The target is an adaptor protein ClpS core domain-containing protein from Coscinodiscophyceae.

Target sequence: MTLSAGPAVLDKPATKKEEKVDKEAKKESAGAKSKGWAVRLYNDPMNKREFVARCLTEVCGLNDGSAYQVMMAAHQFGRSVIGNYHLEMAELYRDQLTEHGLVVDMVPLDDE

Starting minibinder sequence: GLSEEEQRAAEFDAIAREQLAEYARNMRLAGMSTEEAARRIERNKEKLRADKEAYLETGDEEIIFEYL

Predicted complex (target, then binder):
């Protein structure tokens, strides 16, 4: 089972590819927490729950489970956080969700 | 008292009134302009009127359940 240069393949592709993977992992970790805005969903009894969840998946890229949880939290508590985003993405998502008929806002992330 | 149809109409109207009030409140909290909020209220009143007519005509409880 010593197939074809397993070690050689590891040695050869490591330069640029390994460096990119490293930077991408760091970027994801740091970028998720660097700064941003919370985009929030208000309870909206005028829209069907399925429609609200679908908007969250289509606009904000939430998976089905997360979209359902966000929608149900808004229903239960009046308001829920969709996610934290950099300013430009928060504005985009706020605007697109509003255009779909949802009630959303965005607030800066702080401890207050 | 009220006939069965009148009772269903009153039930729907009470639910619709509560839902519109919550909707208006949330739009204000989200910072929506008065003009946009008014447009959304009018669109939803039209939707509620159509759903009320369907509810009274068919008795389909699924229609009113969507608002609970």
């Amino acid at each position: 089972m010593t197939l074809s240069a397993g070690p050689a393949v590891l040695d050869k592709p490591a330069t640029k590819k390994e460096e990119k993977v490293d930077k991408e992992a760091k970027k994801e970790s740091a970028g998720a927490k660097s700064k941003g805005w919370a985009v929030r969903l208000y309870n909206d009894p005028m829209n069907k729950r399925e429609f609200v969840a679908r908007c969250l998946t289509e606009v904000c890229g939430l998976n089905d489970g997360s979209a359902y949880q966000v929608m149900m939290a808004a229903h239960q508590f009046g308001r829920s956080v969709i996610g934290n985003y950099h300013l430009e993405m928060a504005e985009l998502y706020r605007d697109q969700l509003t255009e779909h008929g949802l009630v959303v806002d965005m607030v800066p992330l702080d401890d207050e | 008292g009220l006939s069965e149809e009148e009772q269903r109409a009153a039930e729907f109207d009470a639910i619709a009134r509560e839902q519109l009030a919550e909707y208006a409140r949330n739009m204000r909290l989200a910072g929506m302009s008065t003009e946009e909020a008014a447009r959304r209220i009018e669109r939803n009143k039209e939707k509620l009127r159509a759903d009320k007519e369907a509810y009274l005509e068919t008795g389909d409880e699924e229609i009113i359940f969507e608002y609970l």

All structures and outcomes below are computed predictions, and none has been checked by experiment.

## Step 1: N44H/L68F

As a result of N44H/L68F, the binder is predicted to gain affinity. Its terminal Leu68 only grazes target Arg49 and His75, whereas Phe68 settles among Leu41, Asn43, Asp44, Arg49, Val52, Met71, Ala74 and His75, and its backbone hydrogen-bonds to Asn43, Asn47 and His75. On binder helix 2, His44 keeps the contact with target Met46 and adds Pro45. An aromatic ring filling a largely hydrophobic pocket is the likelier source of the gain, though the mutations are not separated here. Both carry forward.

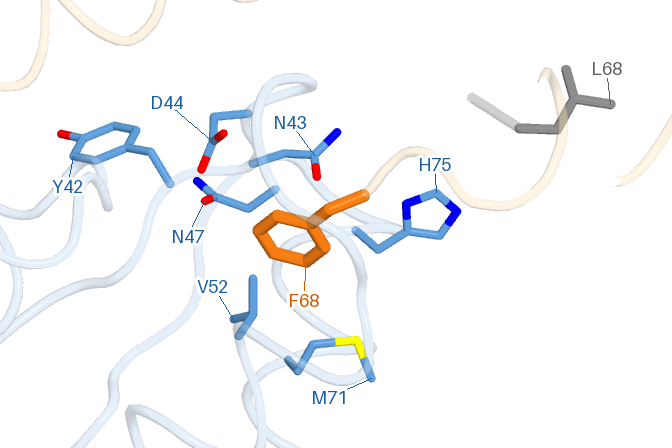
L68F beside target Asn43, Val52, Met71 and His75, with the old side chain in gray, the new one in orange and target residues in blue. Here and below, any dashes link polar atoms that lie close in one sampled model; the description keeps to bonds found in a majority of the models.

## Step 2: L29E/F65D

Predicted affinity after L29E/F65D is reduced. On helix 1, Glu29 lies against target Tyr42 as leucine does. On helix 3, Phe65 brushes target Arg49, but Asp65 makes no lasting contact, and binder Phe68 loses its hold on target Asn43. This step cannot tell which mutation is responsible, and neither is kept.

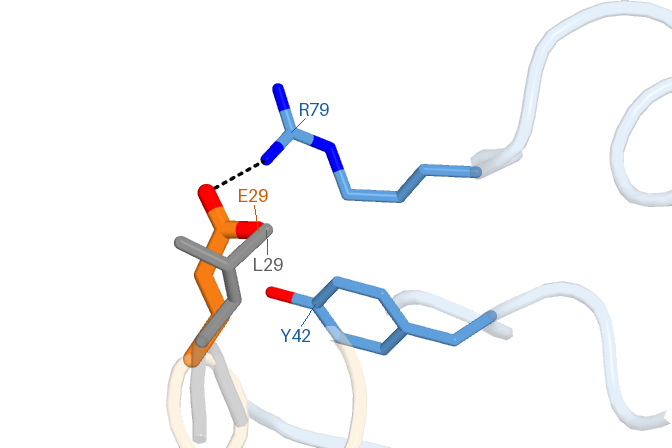
L29E with target Tyr42 and Arg79.

## Step 3: Q19M

Q19M is modelled as an affinity-reducing change. Met19 on helix 1 rests on target Pro45 just as glutamine does, so the more hydrophobic side chain finds no new partner. The binder shifts, and although its Leu48 reaches target Met46, its Tyr23 and His44 both leave Pro45. Gln19 stays.

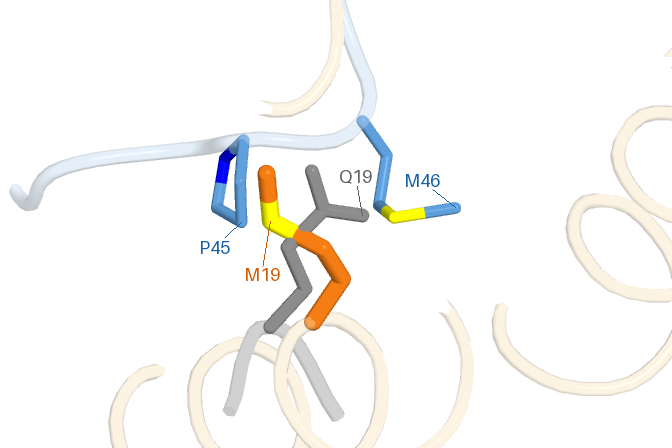
Q19M with target Pro45 and Met46.

## Step 4: L29E

L29E alone yields a binder expected to grip the target about as firmly as the best design so far. Glutamate still lies against target Tyr42, presumably through its methylene groups, though the backbone bond from binder Phe68 to target Asn43 drops out. This tolerance points to F65D, alone or in combination, as the cause in step 2. Leu29 is retained.

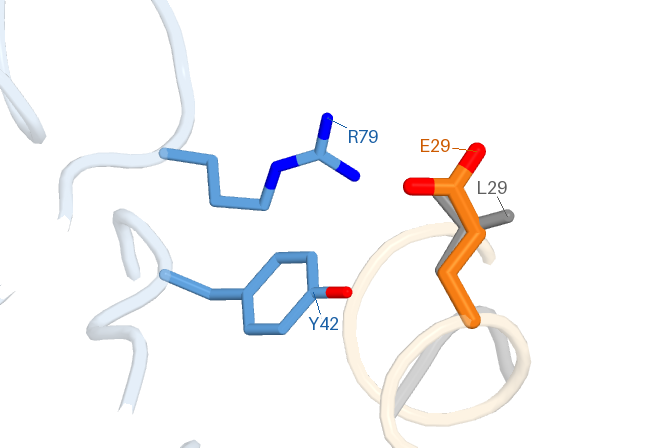
L29E with target Tyr42 and Arg79.

## Step 5: A30M

With A30M, much of the predicted affinity is lost. Ala30 on helix 1 sits against target Tyr42, and with methionine there the binder has no reliable modelled placement. Crowding by the longer side chain is plausible, but there are no contacts to confirm it. Ala30 stays.

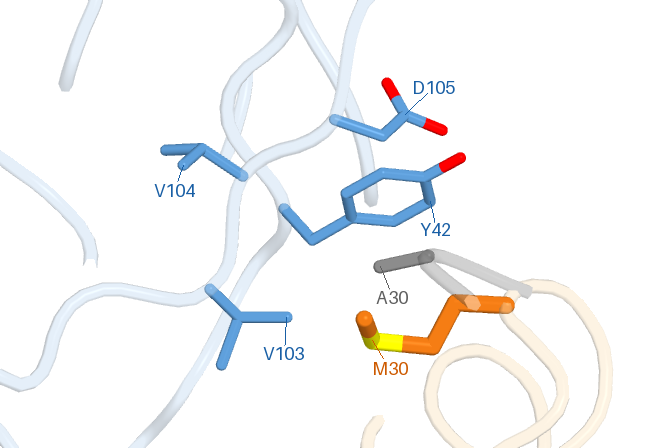
A30M with target Tyr42, Val103, Val104 and Asp105.

## Step 6: E22R/N26G/E66I

Computed affinity after E22R/N26G/E66I is lower. Arg22 on helix 1 reaches target His75 and now bonds to Asn43 through its backbone. Gly26 gives up asparagine's packing on target Tyr42 and its hydrogen bond to the Asn43 backbone. Ile66 on helix 3 gains a backbone bond with target Arg49 but cannot form glutamate's salt bridge to Lys48. The losses apparently outweigh the additions, and all three mutations are dropped.

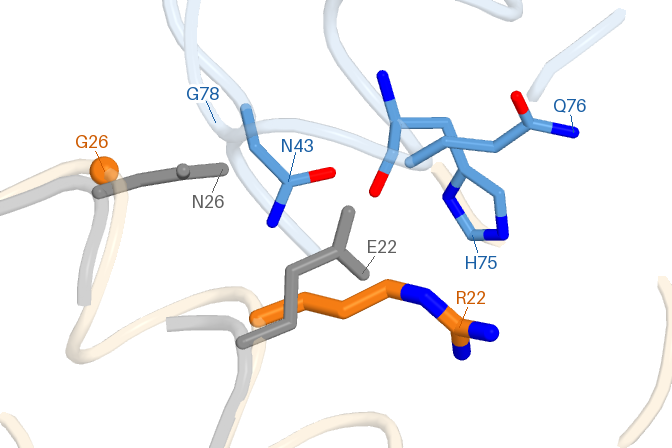
N26G and E22R with target Asn43, His75, Gln76 and Gly78.

## Step 7: E22S/N26M/F68Y

The E22S/N26M/F68Y variant is predicted to weaken the complex. Ser22 and Met26 each lose a hydrogen bond to target Asn43, although methionine still packs there and on Tyr42. Tyr68 is out of the pocket and only skims target His75, perhaps because its hydroxyl is hard to bury there. Any of the three could contribute, and none is kept.

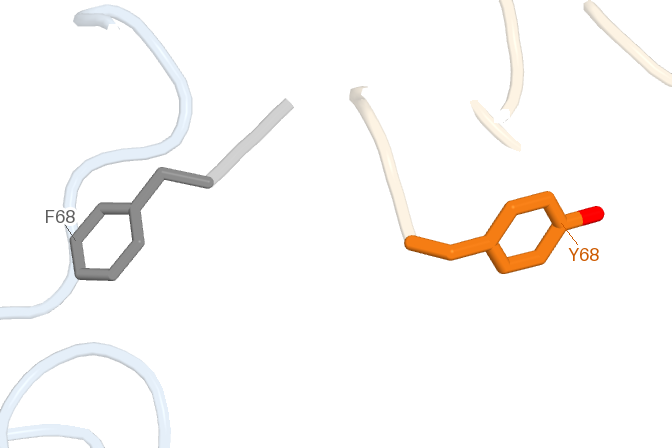
F68Y, with no target residue near enough to be drawn.

## Step 8: N26Y/L29F/F68H

N26Y/L29F/F68H gives a binder modelled to hold the target far less firmly than the best design so far. Tyr26 and Phe29 both lie on target Tyr42, but position 26 again loses its bond to the Asn43 backbone. The binder shifts, and the smaller, more polar His68 merely brushes target Arg49 and His75. Extra rings on helix 1 do not seem to make up for an empty pocket. The set is discarded.

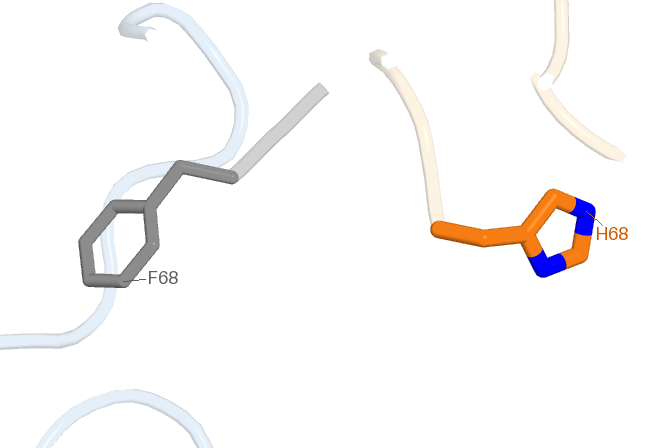
F68H, with no target residue within drawing range.

## Step 9: Y23H

As a result of Y23H, predicted affinity rises sharply. Tyr23 on helix 1 packs against target Asp44, Pro45 and Met46. Histidine keeps the Asp44 and Met46 contacts and adds a hydrogen bond to Asp44, suggesting that a compact ring with a donor nitrogen suits this acidic spot. Binder Glu22 also settles onto target Asn43 and Pro45, and binder Glu66 gains a backbone bond with target Arg49. His23 carries forward.

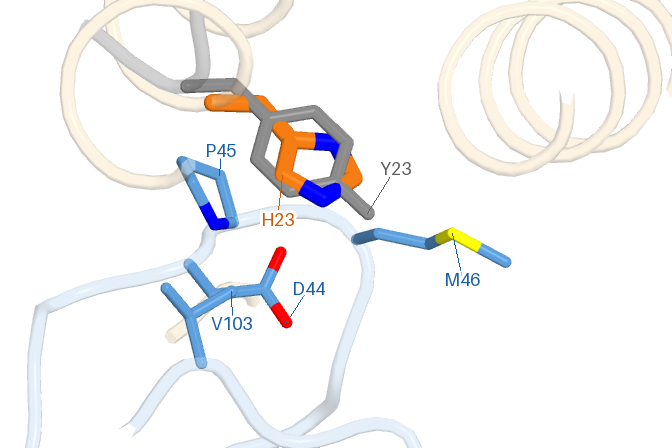
Y23H with target Asp44, Pro45, Met46 and Val103.

## Step 10: F65D

Modelled affinity after F65D is greatly reduced. In the best design so far, the backbone of Phe65 hydrogen-bonds to target Arg49. Asp65 loses that bond, and its charge finds no partner. Binder Glu66 also lets go of Arg49, and binder Phe68 loses contacts in the pocket. Repulsion between the adjacent acids at 65 and 66 may unsettle the end of helix 3. The mutation is not adopted here.

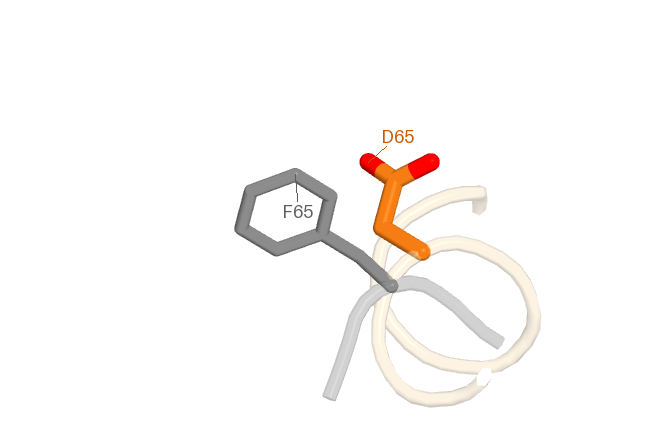
F65D, with no target residue close enough to show.

## Step 11: E22Q/E66W/Y67I

In the modelled complex, E22Q/E66W/Y67I is a strongly affinity-reducing change. Gln22 lacks glutamate's hydrogen bond to target Asn43. Trp66 loses both the salt bridge to target Lys48 and the backbone bond to Arg49, while Ile67 in the terminal loop gives up tyrosine's few light contacts. Binder Phe68 loosens too, so its fit may depend on the residues just before it. Nothing is retained.

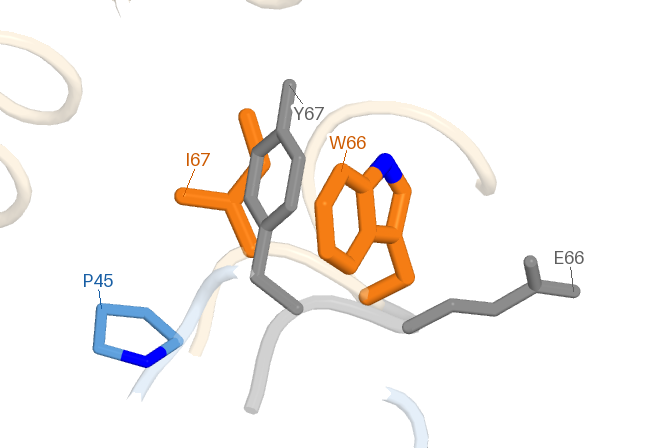
E66W and Y67I with target Pro45.

## Step 12: E4P/F65D/E66T

E4P/F65D/E66T yields a binder predicted to grip the target more firmly than the best design so far. Position 4, early in helix 1, stays clear of the target with either residue. Thr66 replaces the salt bridge to target Lys48 with a hydrogen bond and preserves the backbone bond to Arg49. This time Asp65 also keeps its backbone bond to Arg49.

Aspartate may be acceptable at 65 once its neighbor is neutral, which would fit steps 2 and 10, where Glu66 is present. The contacts do not show which mutation supplies the gain. All three carry forward.

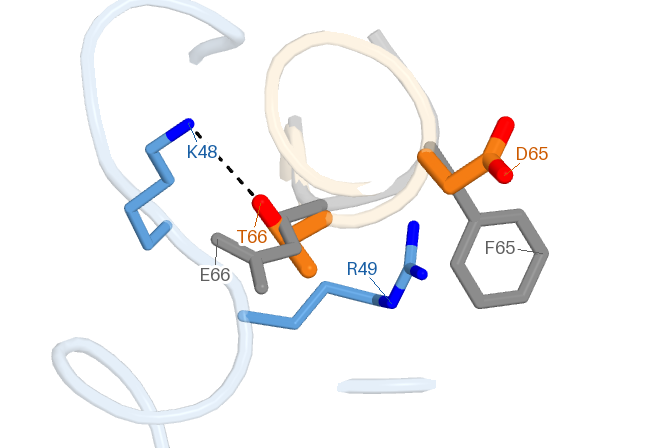
E66T and F65D with target Lys48 and Arg49.

## Step 13: F68Q

With F68Q, the binder is expected to lose much of its affinity. Gln68 makes none of phenylalanine's pocket contacts and keeps only a backbone bond to target His75. Binder residues 65 to 67 also lose their backbone bonds to target Arg49. This single mutation suggests that the buried ring anchors the whole end of the chain. Phe68 stays.

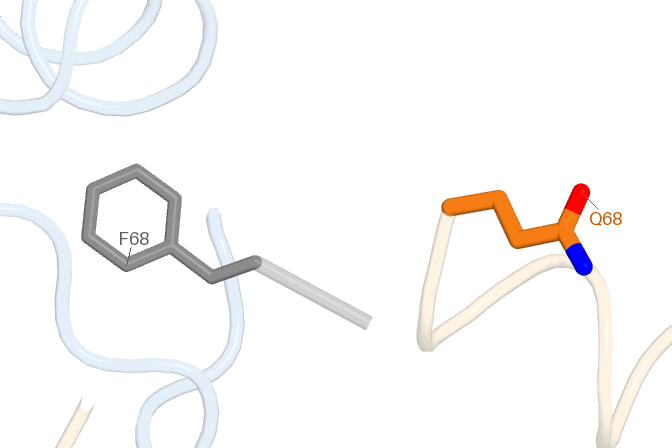
F68Q, with no target residue near enough to appear.

## Step 14: Q19M/H23A/T66Q

Predicted affinity after Q19M/H23A/T66Q falls. Met19 adds a contact with target Met46, but Ala23 cannot hydrogen-bond to target Asp44, and binder His44 takes over that role. Gln66 still bonds to target Lys48, yet the backbone bonds from binder residues 65 to 67 to target Arg49 disappear. The cost cannot be assigned to one mutation, and all are dropped.

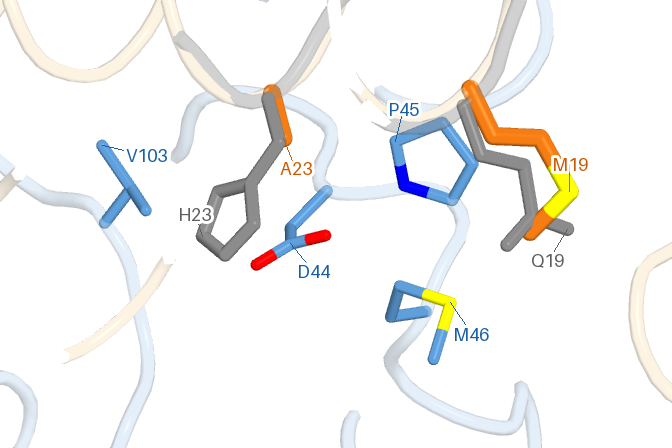
H23A and Q19M with target Asp44, Pro45, Met46 and Val103.

## Step 15: A30R

A30R is computed to be a severely affinity-reducing change. Arginine extends past target Tyr42 to Val103 and Asp105 and hydrogen-bonds to the Val104 backbone. Meanwhile, binder Met27 leaves target Val103, and binder Arg40 loses its bond to the Thr98 backbone and pairs with target Asp44. The long side chain seems to win its contacts by displacing better ones. Ala30 stays.

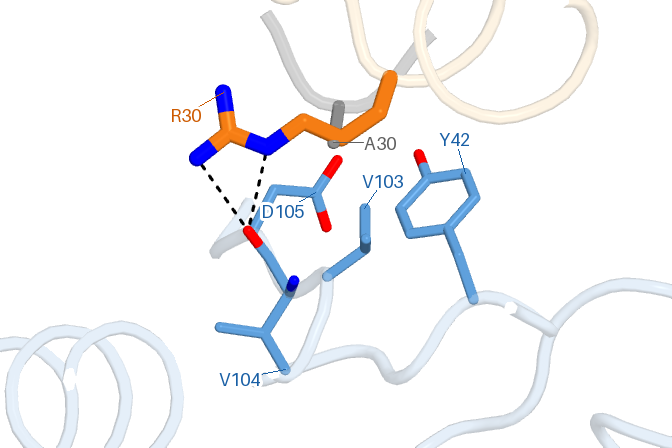
A30R with target Tyr42, Val103, Val104 and Asp105.

## Step 16: H44N/I63V

H44N/I63V produces a binder expected to hold the target much less firmly than the best design so far. Asn44 still touches target Met46, and Val63 on helix 3 keeps the backbone bond to target Lys48. Binder Glu22 stops packing on target Asn43, but other contacts appear, so the contacts do not explain a drop this large. His44 and Ile63 remain.

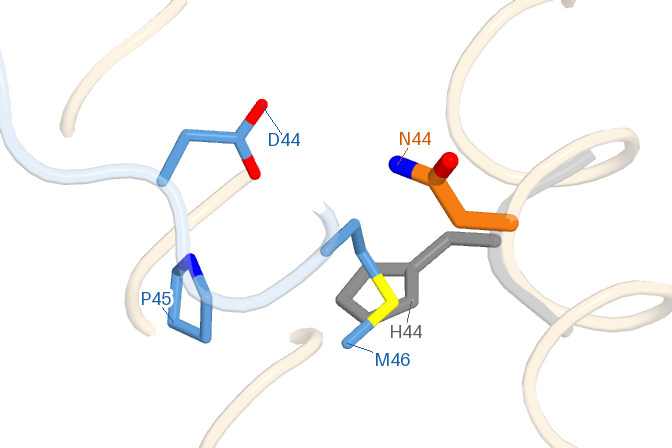
H44N with target Asp44, Pro45 and Met46.

## Step 17: N26I

As a result of N26I, predicted affinity drops steeply. Isoleucine packs on target Tyr42, Asn43 and Val103 but cannot make asparagine's hydrogen bond to the Asn43 backbone. The bonds from binder Glu22 to target Asn43 and from binder His23 to target Asp44 vanish too. Asn26 appears to position this polar cluster, and every replacement tried loses its backbone-directed bond. It stays.

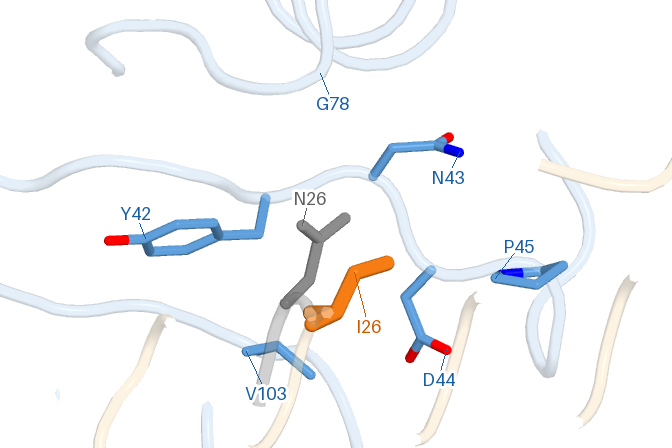
N26I with target Tyr42, Asn43, Asp44 and Val103.

## Step 18: A30L

Computed affinity after A30L is far lower. Leucine adds contacts with target Val103 and Asp105, but binder Met27 leaves Val103 and binder His23 separates from target Asp44. With methionine, arginine and leucine all faring badly, size is the likely problem, as helix 1 seems to need a close approach here. Ala30 is kept.

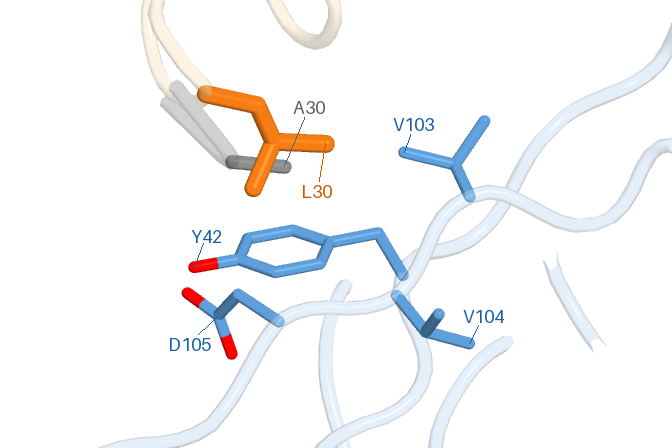
A30L with target Tyr42, Val103, Val104 and Asp105.

## The final design

The best design overall comes from step 12 and differs from the start by E4P/Y23H/N44H/F65D/E66T/L68F. It is predicted to bind far better than the starting design, with a confidently modelled interface.

Final sequence: GLSPEEQRAAEFDAIAREQLAEHARNMRLAGMSTEEAARRIERHKEKLRADKEAYLETGDEEIIDTYF

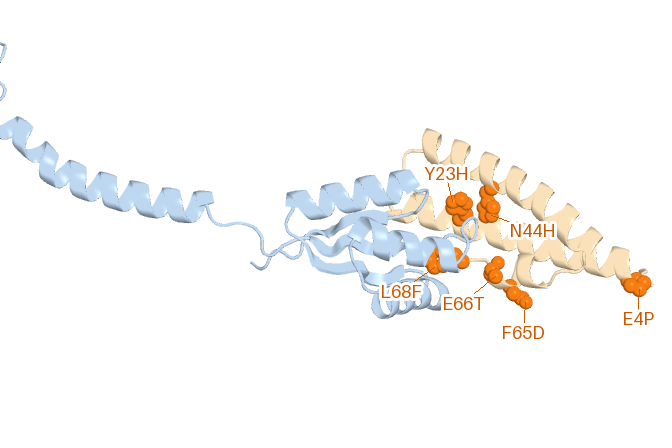
The whole final complex, with the target in pale blue, the binder in pale orange and the side chains that differ from the start as orange spheres.

## What this target wants

The predictions favor phenylalanine at binder position 68, in the pocket lined by target Leu41, Val52, Met71, Ala74 and His75. Leucine, tyrosine, histidine and glutamine all stay largely outside it. The preceding residues do best when their backbone bonds to target Arg49 and position 66 offers target Lys48 a polar partner. Asp65 is favored only in the design with Thr66 and Pro4, and is best avoided beside Glu66.

On helix 1, the predictions favor hydrogen bonding to target Asn43 and Asp44 through Glu22, His23 and Asn26, with the clearest evidence for the last two. Position 30 should stay small against target Tyr42, leaving binder Met27 on target Val103. Position 29 tolerates glutamate, while Gln19 is preferred to methionine.

On helix 2, Arg40 bonds to the target backbone at Thr98, Gly101 and Leu102, though it is never varied. His44, on target Met46, is worth keeping along with binder Ile63, although their separate contributions are unknown. Above all, the predictions argue against bulk at positions 26 and 30, where added contacts come at the expense of the existing fit.